The target is a KTSC domain-containing protein from Gammaproteobacteria, possibly just one domain of it. Its binding site spans strands and neighbouring helices, and the binder is a 94-residue minibinder.

Target sequence: MTSLISFNITKTFPMIVSGNSYTISFAENVDEFVIFVSNDSNGKQSKYHFDRDTASDFKHYHDEDLHNQVLEVIRSDIQNGIV

Starting binder sequence: DELPVRVRRSGDAVIRDVRLFRSGLLRFTLGDDTEPTLVQIPNFDFDDEKLWRGRPRRFRVVDANGTPYVIIAHVRRRGSRLDVDFYAVRRVDN

Folding the sequences together gives this model.
């Protein structure tokens, strides 16, 4: 059984930052959200995790989807050479 | 120049000893760290909340064990006190 911990991918889209191409995938399970960031040129992958309670709190208090803030983090990490 | 704060935390990071200064300097200790982490809130002006309210700030921090977090901080004025909400996002590279 290869699905002891698994995520359901819900959205996949490209991100171009300073001419570099990345593939972004939103994924989730019952406990958490994950955003996968794959560098298309070298295959390196980073994951950004936050649990559902964190996202729910953010939406409750700020009326905004936490995914949007994490995408801005990802863009900045790419710009700074971290990802 | 330290301001009175009320802290609310969400996410996996343990954040302690939160202090916020009139200059916009935000000081806190991650988990078991012995040294505080310091970050600056851009355009902070206690007397003009519109310059900074509604603008979540994102800080990359690493605790003493080398665990990287992105801390999303949201600050709001409640009279003479500030409410500081922290949201922790964990990054893993492979």
């Amino acid at each position: 059984m290869t699905s002891l911990i698994s995520f359901n991918i819900t959205k996949t889209f490209p991100m171009i930052v300073s001419g570099n191409s990345y593939t972004i995938s939103f994924a989730e399970n019952v406990d958490e959200f994950v955003i996968f960031v794959s560098n298309d040129s070298n295959g390196k992958q980073s994951k950004y995790h936050f649990d559902r309670d964190t996202a729910s709190d953010f939406k409750h208090y700020h009326d905004e989807d936490l995914h949007n803030q994490v995408l801005e983090v990802i863009r900045s990490d790419i710009q700074n050479g971290i990802v | 120049d330290e301001l009175p704060v009320r802290v609310r935390r969400s996410g996996d990071a343990v954040i302690r000893d939160v202090r916020l200064f009139r200059s916009g300097l935000l000081r806190f200790t991650l988990g078991d760290d012995t040294e505080p982490t310091l970050v600056q809130i851009p355009n902070f002006d206690f007397d003009d909340e519109k310059l900074w309210r509604g603008r979540p700030r994102r800080f990359r921090v690493v605790d003493a064990n080398g665990t990287p977090y992105v801390i999303i901080a949201h600050v709001r004025r409640r009279g003479s006190r500030l409410d500081v909400d922290f949201y922790a996002v964990r990054r893993v590279d492979n």

All structures and binding changes here are computational predictions, not observations. Each design edits the binder and is compared with the parent sequence, meaning the best design so far.

Q: Does Val70Glu make the binder stickier to the target?

A: No, it is predicted to be less sticky. Val70, on the binder's sixth strand, rests against target Val73. The variant cannot be placed reliably, but a charged side chain probably suits this nonpolar contact poorly.

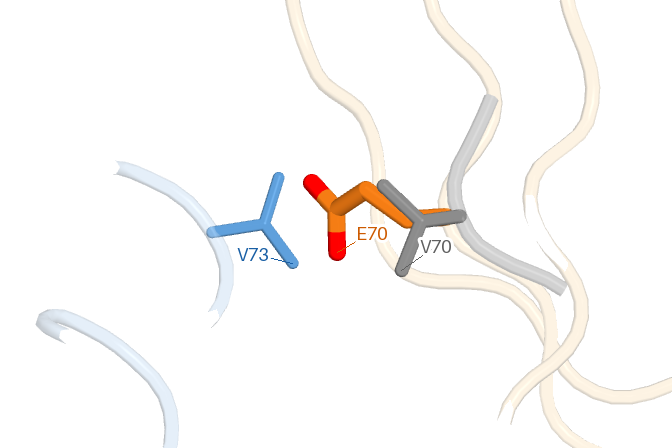
Val70Glu beside target Val73, with the old side chain gray, the new one orange and target residues blue. In every panel, a dashed line is a polar contact in that particular model; only those that persist from model to model count as bonds in the text.

Q: Does Asn94His hurt binding?

A: Yes, predicted binding suffers. Asn94 ends the binder's seventh strand, pairing its backbone with target Gln45. Histidine could make the same hydrogen bond, and without a dependable structure the loss is unexplained.

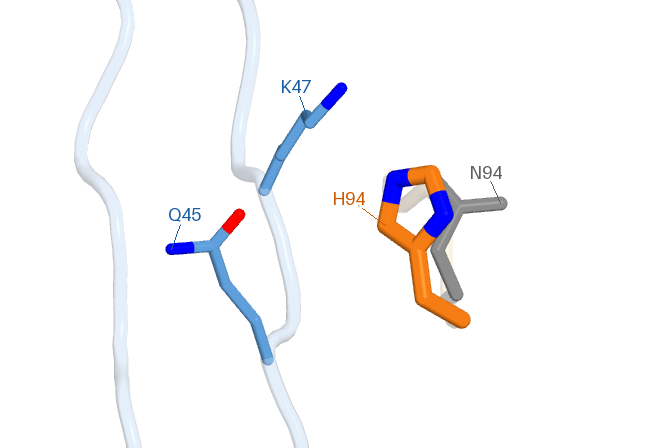
Asn94His with target Gln45 and Lys47.

Q: What is Tyr87Leu predicted to do to complex formation?

A: Complex formation is predicted to be disfavoured. Tyr87, on the seventh strand, lies against target Thr54, Asp57, Phe58 and His62, and hydrogen-bonds to that histidine. The variant's placement is uncertain, but leucine lacks the ring and hydroxyl that seem to fit this helical patch.

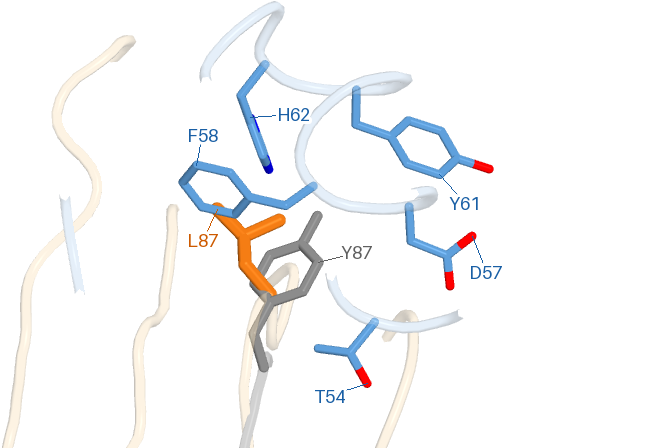
Tyr87Leu laid onto the parent's pose, with target Thr54, Asp57, Phe58, Tyr61 and His62.

Q: Is the Arg60Asn design a better binder than the parent sequence?

A: Yes, it is predicted to be far better, and it becomes the parent sequence. On the fifth strand, Arg60 hydrogen-bonds to target Ser76, forms a salt bridge with Asp77 and touches Ile82. Asparagine simply hydrogen-bonds to target Asp77. A compact polar group may fit more easily, though the contacts alone do not explain so large a gain.

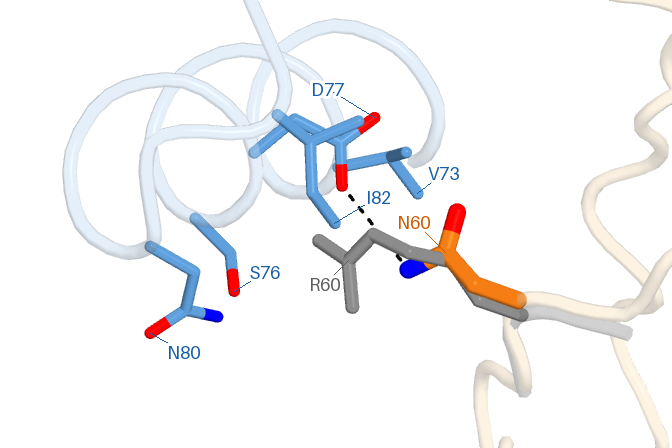
Arg60Asn with target Val73, Ser76, Asp77, Asn80 and Ile82.

Q: Could Arg8Glu/Asn94Phe boost binding?

A: No, it is expected to reduce binding. On the first strand, Glu8 gives up the arginine's contact with target Tyr61, and binder Ser10 loses target Thr54 and Asp57. Phe94 keeps the backbone bond to target Gln45 and adds contact with Lys47. The first-strand losses may be responsible, but neither edit is tested alone.

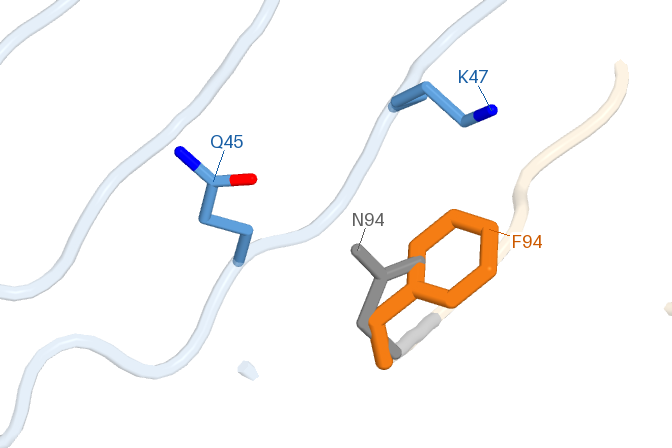
Asn94Phe with target Gln45 and Lys47.

Q: Imagine a design that differs from the parent sequence only by Arg91Glu. How would its affinity compare?

A: Its predicted affinity is much lower. Arg91, on the seventh strand, lies against target Tyr48, and no trustworthy complex emerges with glutamate. The shorter side chain may cover the ring poorly and be repelled by nearby target Asp77.

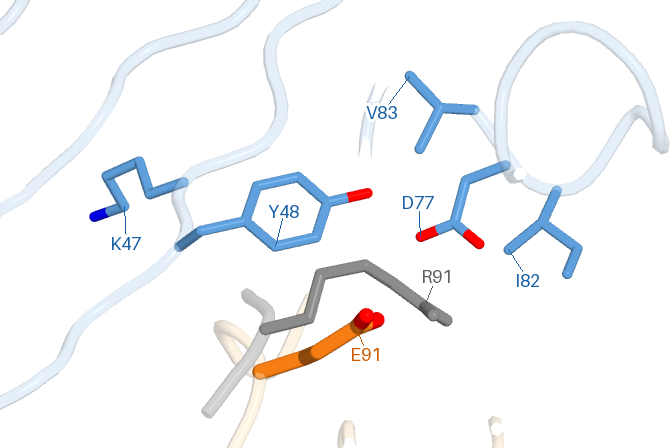
Arg91Glu laid onto the parent's pose, with target Lys47, Tyr48, Asp77, Ile82 and Val83.

Q: Does Asp85Leu/Arg90His make the binder stickier?

A: No, it is predicted to be far less sticky. Both positions are on the seventh strand, where Asp85 grazes target His62 and Arg90 both pairs backbones with target His49 and leans on it. The variant has no reliable placement, and the loss cannot be assigned to either edit.

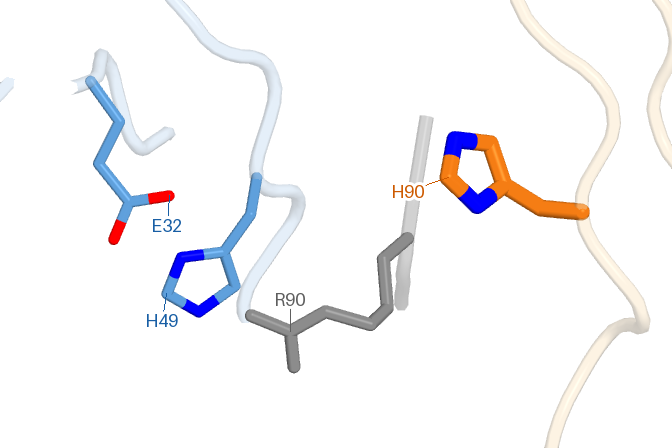
Arg90His laid onto the parent's pose, with target Glu32 and His49.

Q: Does Arg90Ser hurt binding?

A: Yes, computed binding weakens. Serine preserves the backbone hydrogen bond to target His49 but loses the packing against it. This suggests that arginine's long side chain contributes something beyond strand pairing.

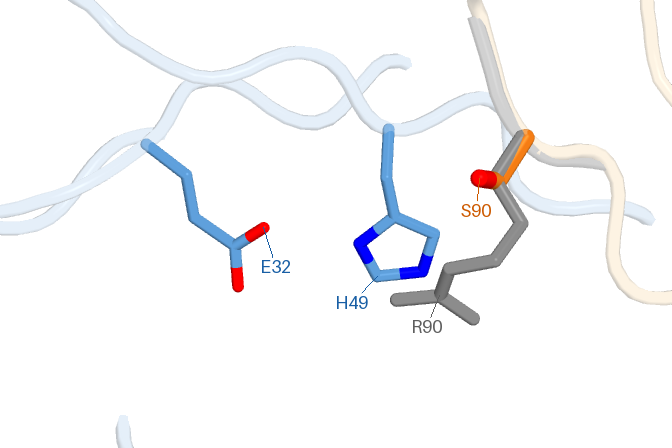
Arg90Ser with target Glu32 and His49.

Q: How is Gly11Thr expected to affect complex formation?

A: It is predicted to disfavour it. The backbone of Gly11, on the first strand, hydrogen-bonds to target Thr54. Threonine only brushes target Asp51 and Thr54, while binder Ser10 loses its hold on target Asp57. Glycine's small size probably lets the strand approach closely.

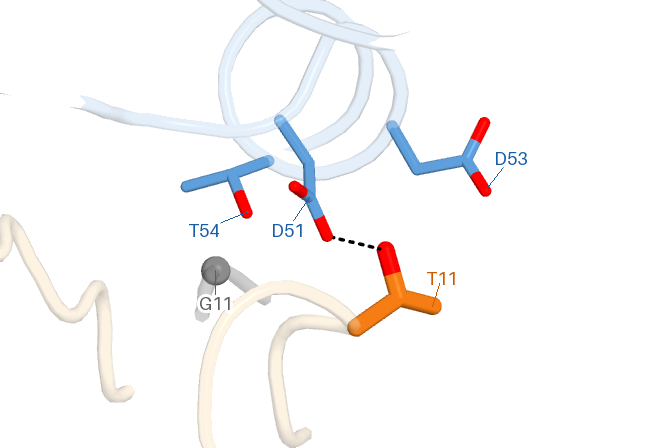
Gly11Thr with target Asp51, Asp53 and Thr54, the old binder laid onto the new pose.

Q: Does the Asp12Thr design bind better than the parent sequence?

A: No, it is predicted to be a much poorer binder. Asp12 sits in a binder loop near the like-charged target Asp51, so removing its charge might seem helpful. The variant cannot be positioned with confidence, and the contacts do not explain the result.

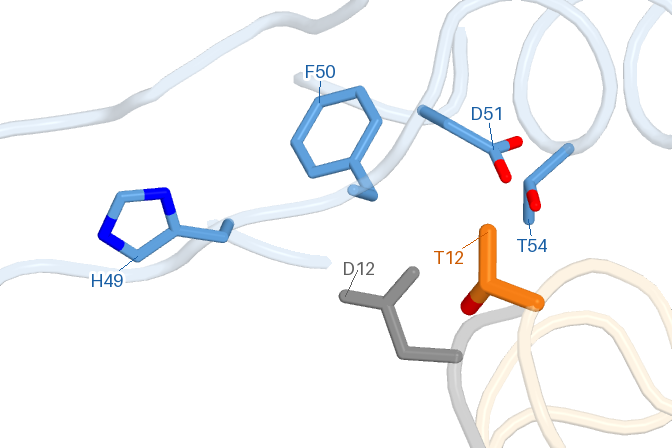
Asp12Thr laid onto the parent's pose, with target His49, Phe50, Asp51 and Thr54.

Q: Could Val92Glu strengthen binding?

A: Yes, it is expected to, and the edit is carried forward. Like valine, Glu92 on the seventh strand pairs its backbone with target Lys47 and rests against it. It adds a salt bridge to that lysine and a hydrogen bond to target His49, which plausibly explain the gain. Meanwhile, binder Arg9 replaces Ser10 in contacting target Thr54 and Asp57.

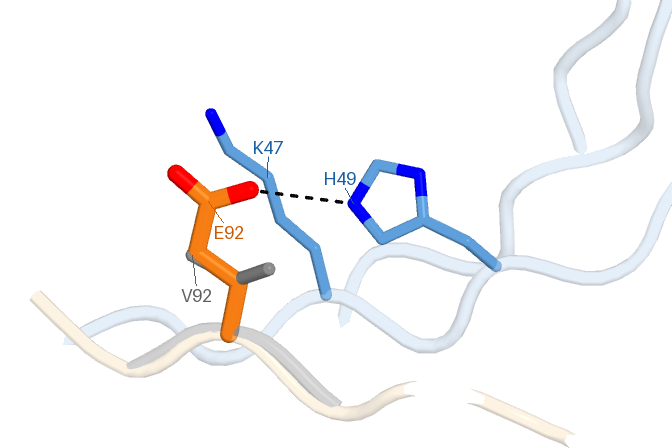
Val92Glu with target Lys47 and His49.

Q: Suppose the only edit is Asp12Leu. How would affinity compare?

A: Predicted affinity is roughly unchanged, so the parent sequence stays. Leucine removes the like-charge pairing and settles against target His49, Phe50 and Asp51. Binder Ser10 and Gly11 gain bonds to target Asp57 and Thr54, while binder Arg9 loses its own, so gains and losses may cancel.

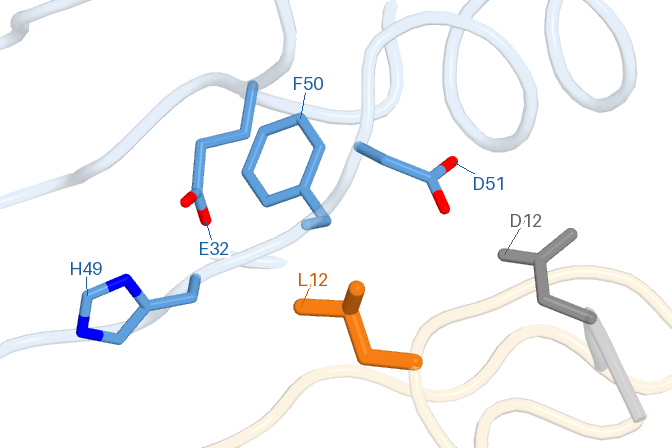
Asp12Leu with target Glu32, His49, Phe50 and Asp51, the old binder laid onto the new pose.

Q: Does Arg91Glu/Asn94Gln make the binder stickier?

A: No, it is modelled as far less sticky. The binder sits differently, and neither new residue keeps a stable contact, whereas the originals meet target Tyr48 and Gln45. Arg91Glu alone is very harmful in an earlier parent sequence, making it the likelier cause.

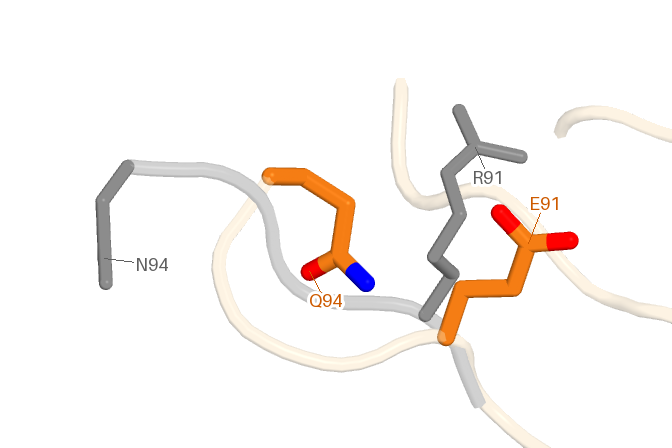
Arg91Glu/Asn94Gln, the old binder laid onto the new pose, with no target residue close enough to draw.

Q: Does Arg58Ser hurt binding?

A: No, it is predicted to help, and it joins the parent sequence. Arg58, on the fifth strand, hydrogen-bonds to target Gln69 and lies against Val73, which serine only skims. Binder Ile72 now reaches target Gln69, although binder Asn60 loses its bond to target Asp77 and binder Val89 loses target Val70. Less bulk may let the sheet settle against the helix, but the contacts give no clear answer.

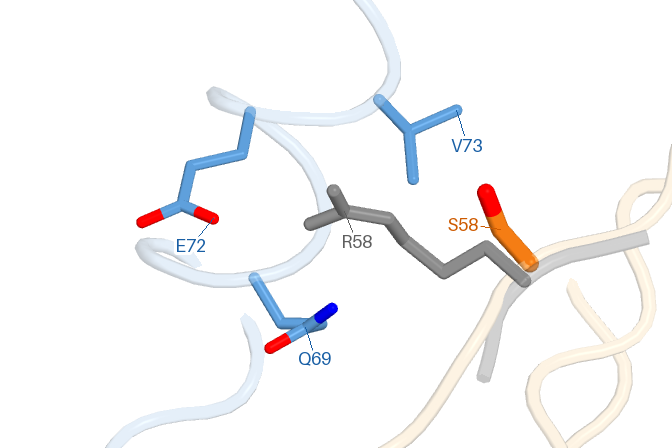
Arg58Ser with target Gln69, Glu72 and Val73.

Q: What is the predicted effect of Tyr87His on complex formation?

A: Complex formation is predicted to be strongly disfavoured. Histidine keeps the contacts with target Asp57, Phe58 and His62, including the hydrogen bond, but loses Thr54. Binder His74 gains a bond to target His62. The smaller ring may fill the patch less well, though these modest changes hardly explain the size of the drop.

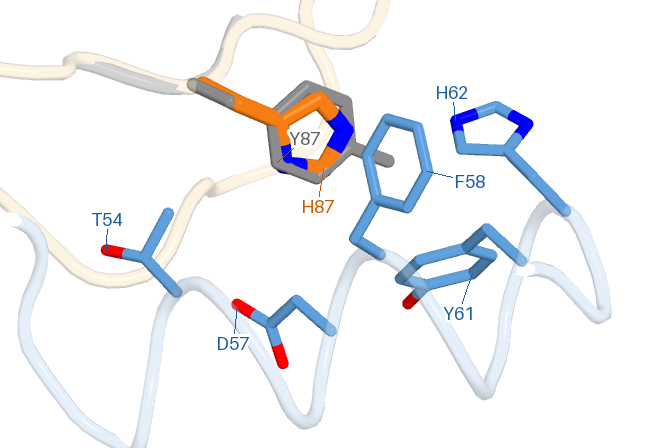
Tyr87His with target Thr54, Asp57, Phe58, Tyr61 and His62.

Q: Is the Asp12Leu/Phe86Leu design a better binder than the parent sequence?

A: Yes, it is predicted to be better, and both edits are kept. Leu12 trades a hydrogen bond to target Thr54 and an unfavourable charge pairing for contact with target His49, Phe50 and Asp51. Binder Ser10 gains contacts with target Thr54 and Asp57, and binder Gly11 bonds to that threonine. Position 86, on the seventh strand, has no lasting target contact before or after. Since Asp12Leu alone is neutral in an earlier parent sequence, the gain may depend on an indirect effect of Phe86Leu or on the intervening Arg58Ser.

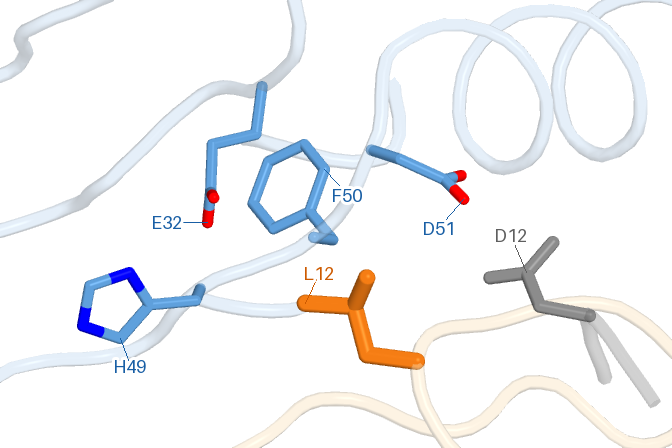
Asp12Leu with target Glu32, His49, Phe50 and Asp51, the old binder laid onto the new pose.

Q: Could Tyr87Glu boost binding?

A: No, it is expected to reduce it. Glutamate still touches target Thr54 and Phe58 but loses Asp57 and His62. Binder His74 gains target Phe58, while binder Ser10 loses its contacts and binder Arg91 its hydrogen bond to target Tyr48. An acid near target Asp57 is probably a poor substitute for the broad, neutral ring.

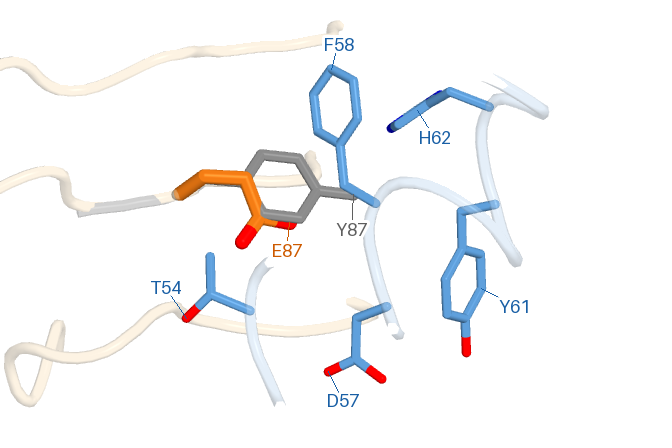
Tyr87Glu with target Thr54, Asp57, Phe58, Tyr61 and His62.

Q: Imagine the parent sequence with just Pro56Asn. How would its affinity compare?

A: Computed affinity is comparable, and the edit is not kept. Pro56, in a binder loop, rests on target Gln69. Asparagine retains that contact and adds hydrogen bonds to target Glu64 and Gln69, which may merely replace bonds to water.

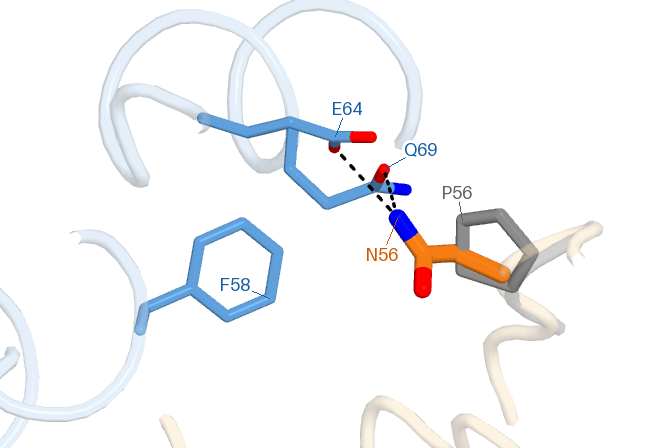
Pro56Asn with target Phe58, Glu64 and Gln69.

Q: Which design ranks best overall?

A: The one carrying Asp12Leu/Arg58Ser/Arg60Asn/Phe86Leu/Val92Glu, which is predicted to bind far better than the starting binder.

Its sequence: DELPVRVRRSGLAVIRDVRLFRSGLLRFTLGDDTEPTLVQIPNFDFDDEKLWRGRPRSFNVVDANGTPYVIIAHVRRRGSRLDVDLYAVRREDN

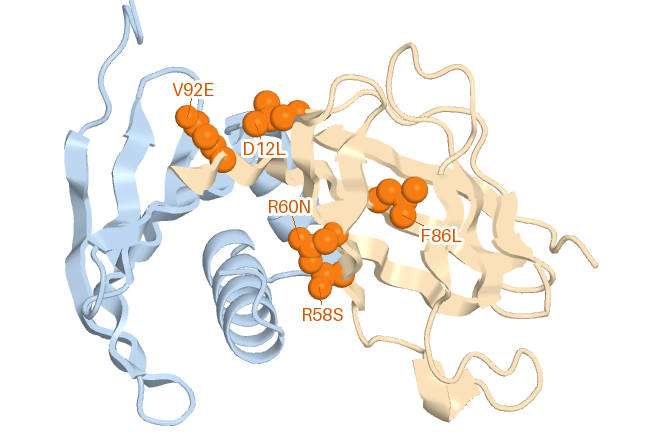
The final complex, with the target pale blue, the binder pale orange and side chains that differ from the start as orange spheres.

Q: What does this target want from a binder?

A: The predictions favour a strand whose backbone pairs with target His49, Lys47 and Gln45, here through binder positions 90, 92 and 94. Side chains matter along it too: arginine at 90 against target His49 and Glu32, arginine at 91 on target Tyr48, and glutamate at 92 beside target Lys47.

Against the helices, they favour binder Tyr87 on the patch around target Phe58 and His62, nonpolar binder Val70 against target Val73, and small polar residues in place of arginine at binder positions 58 and 60. Glycine suits binder position 11, and leucine suits 12, at least alongside Leu86 and Ser58.

They argue against glutamate at binder positions 70, 87 and 91, leucine or histidine at 87, threonine at 11 or 12, serine at 90 and histidine at 94. Extra contacts alone do not ensure better predicted binding.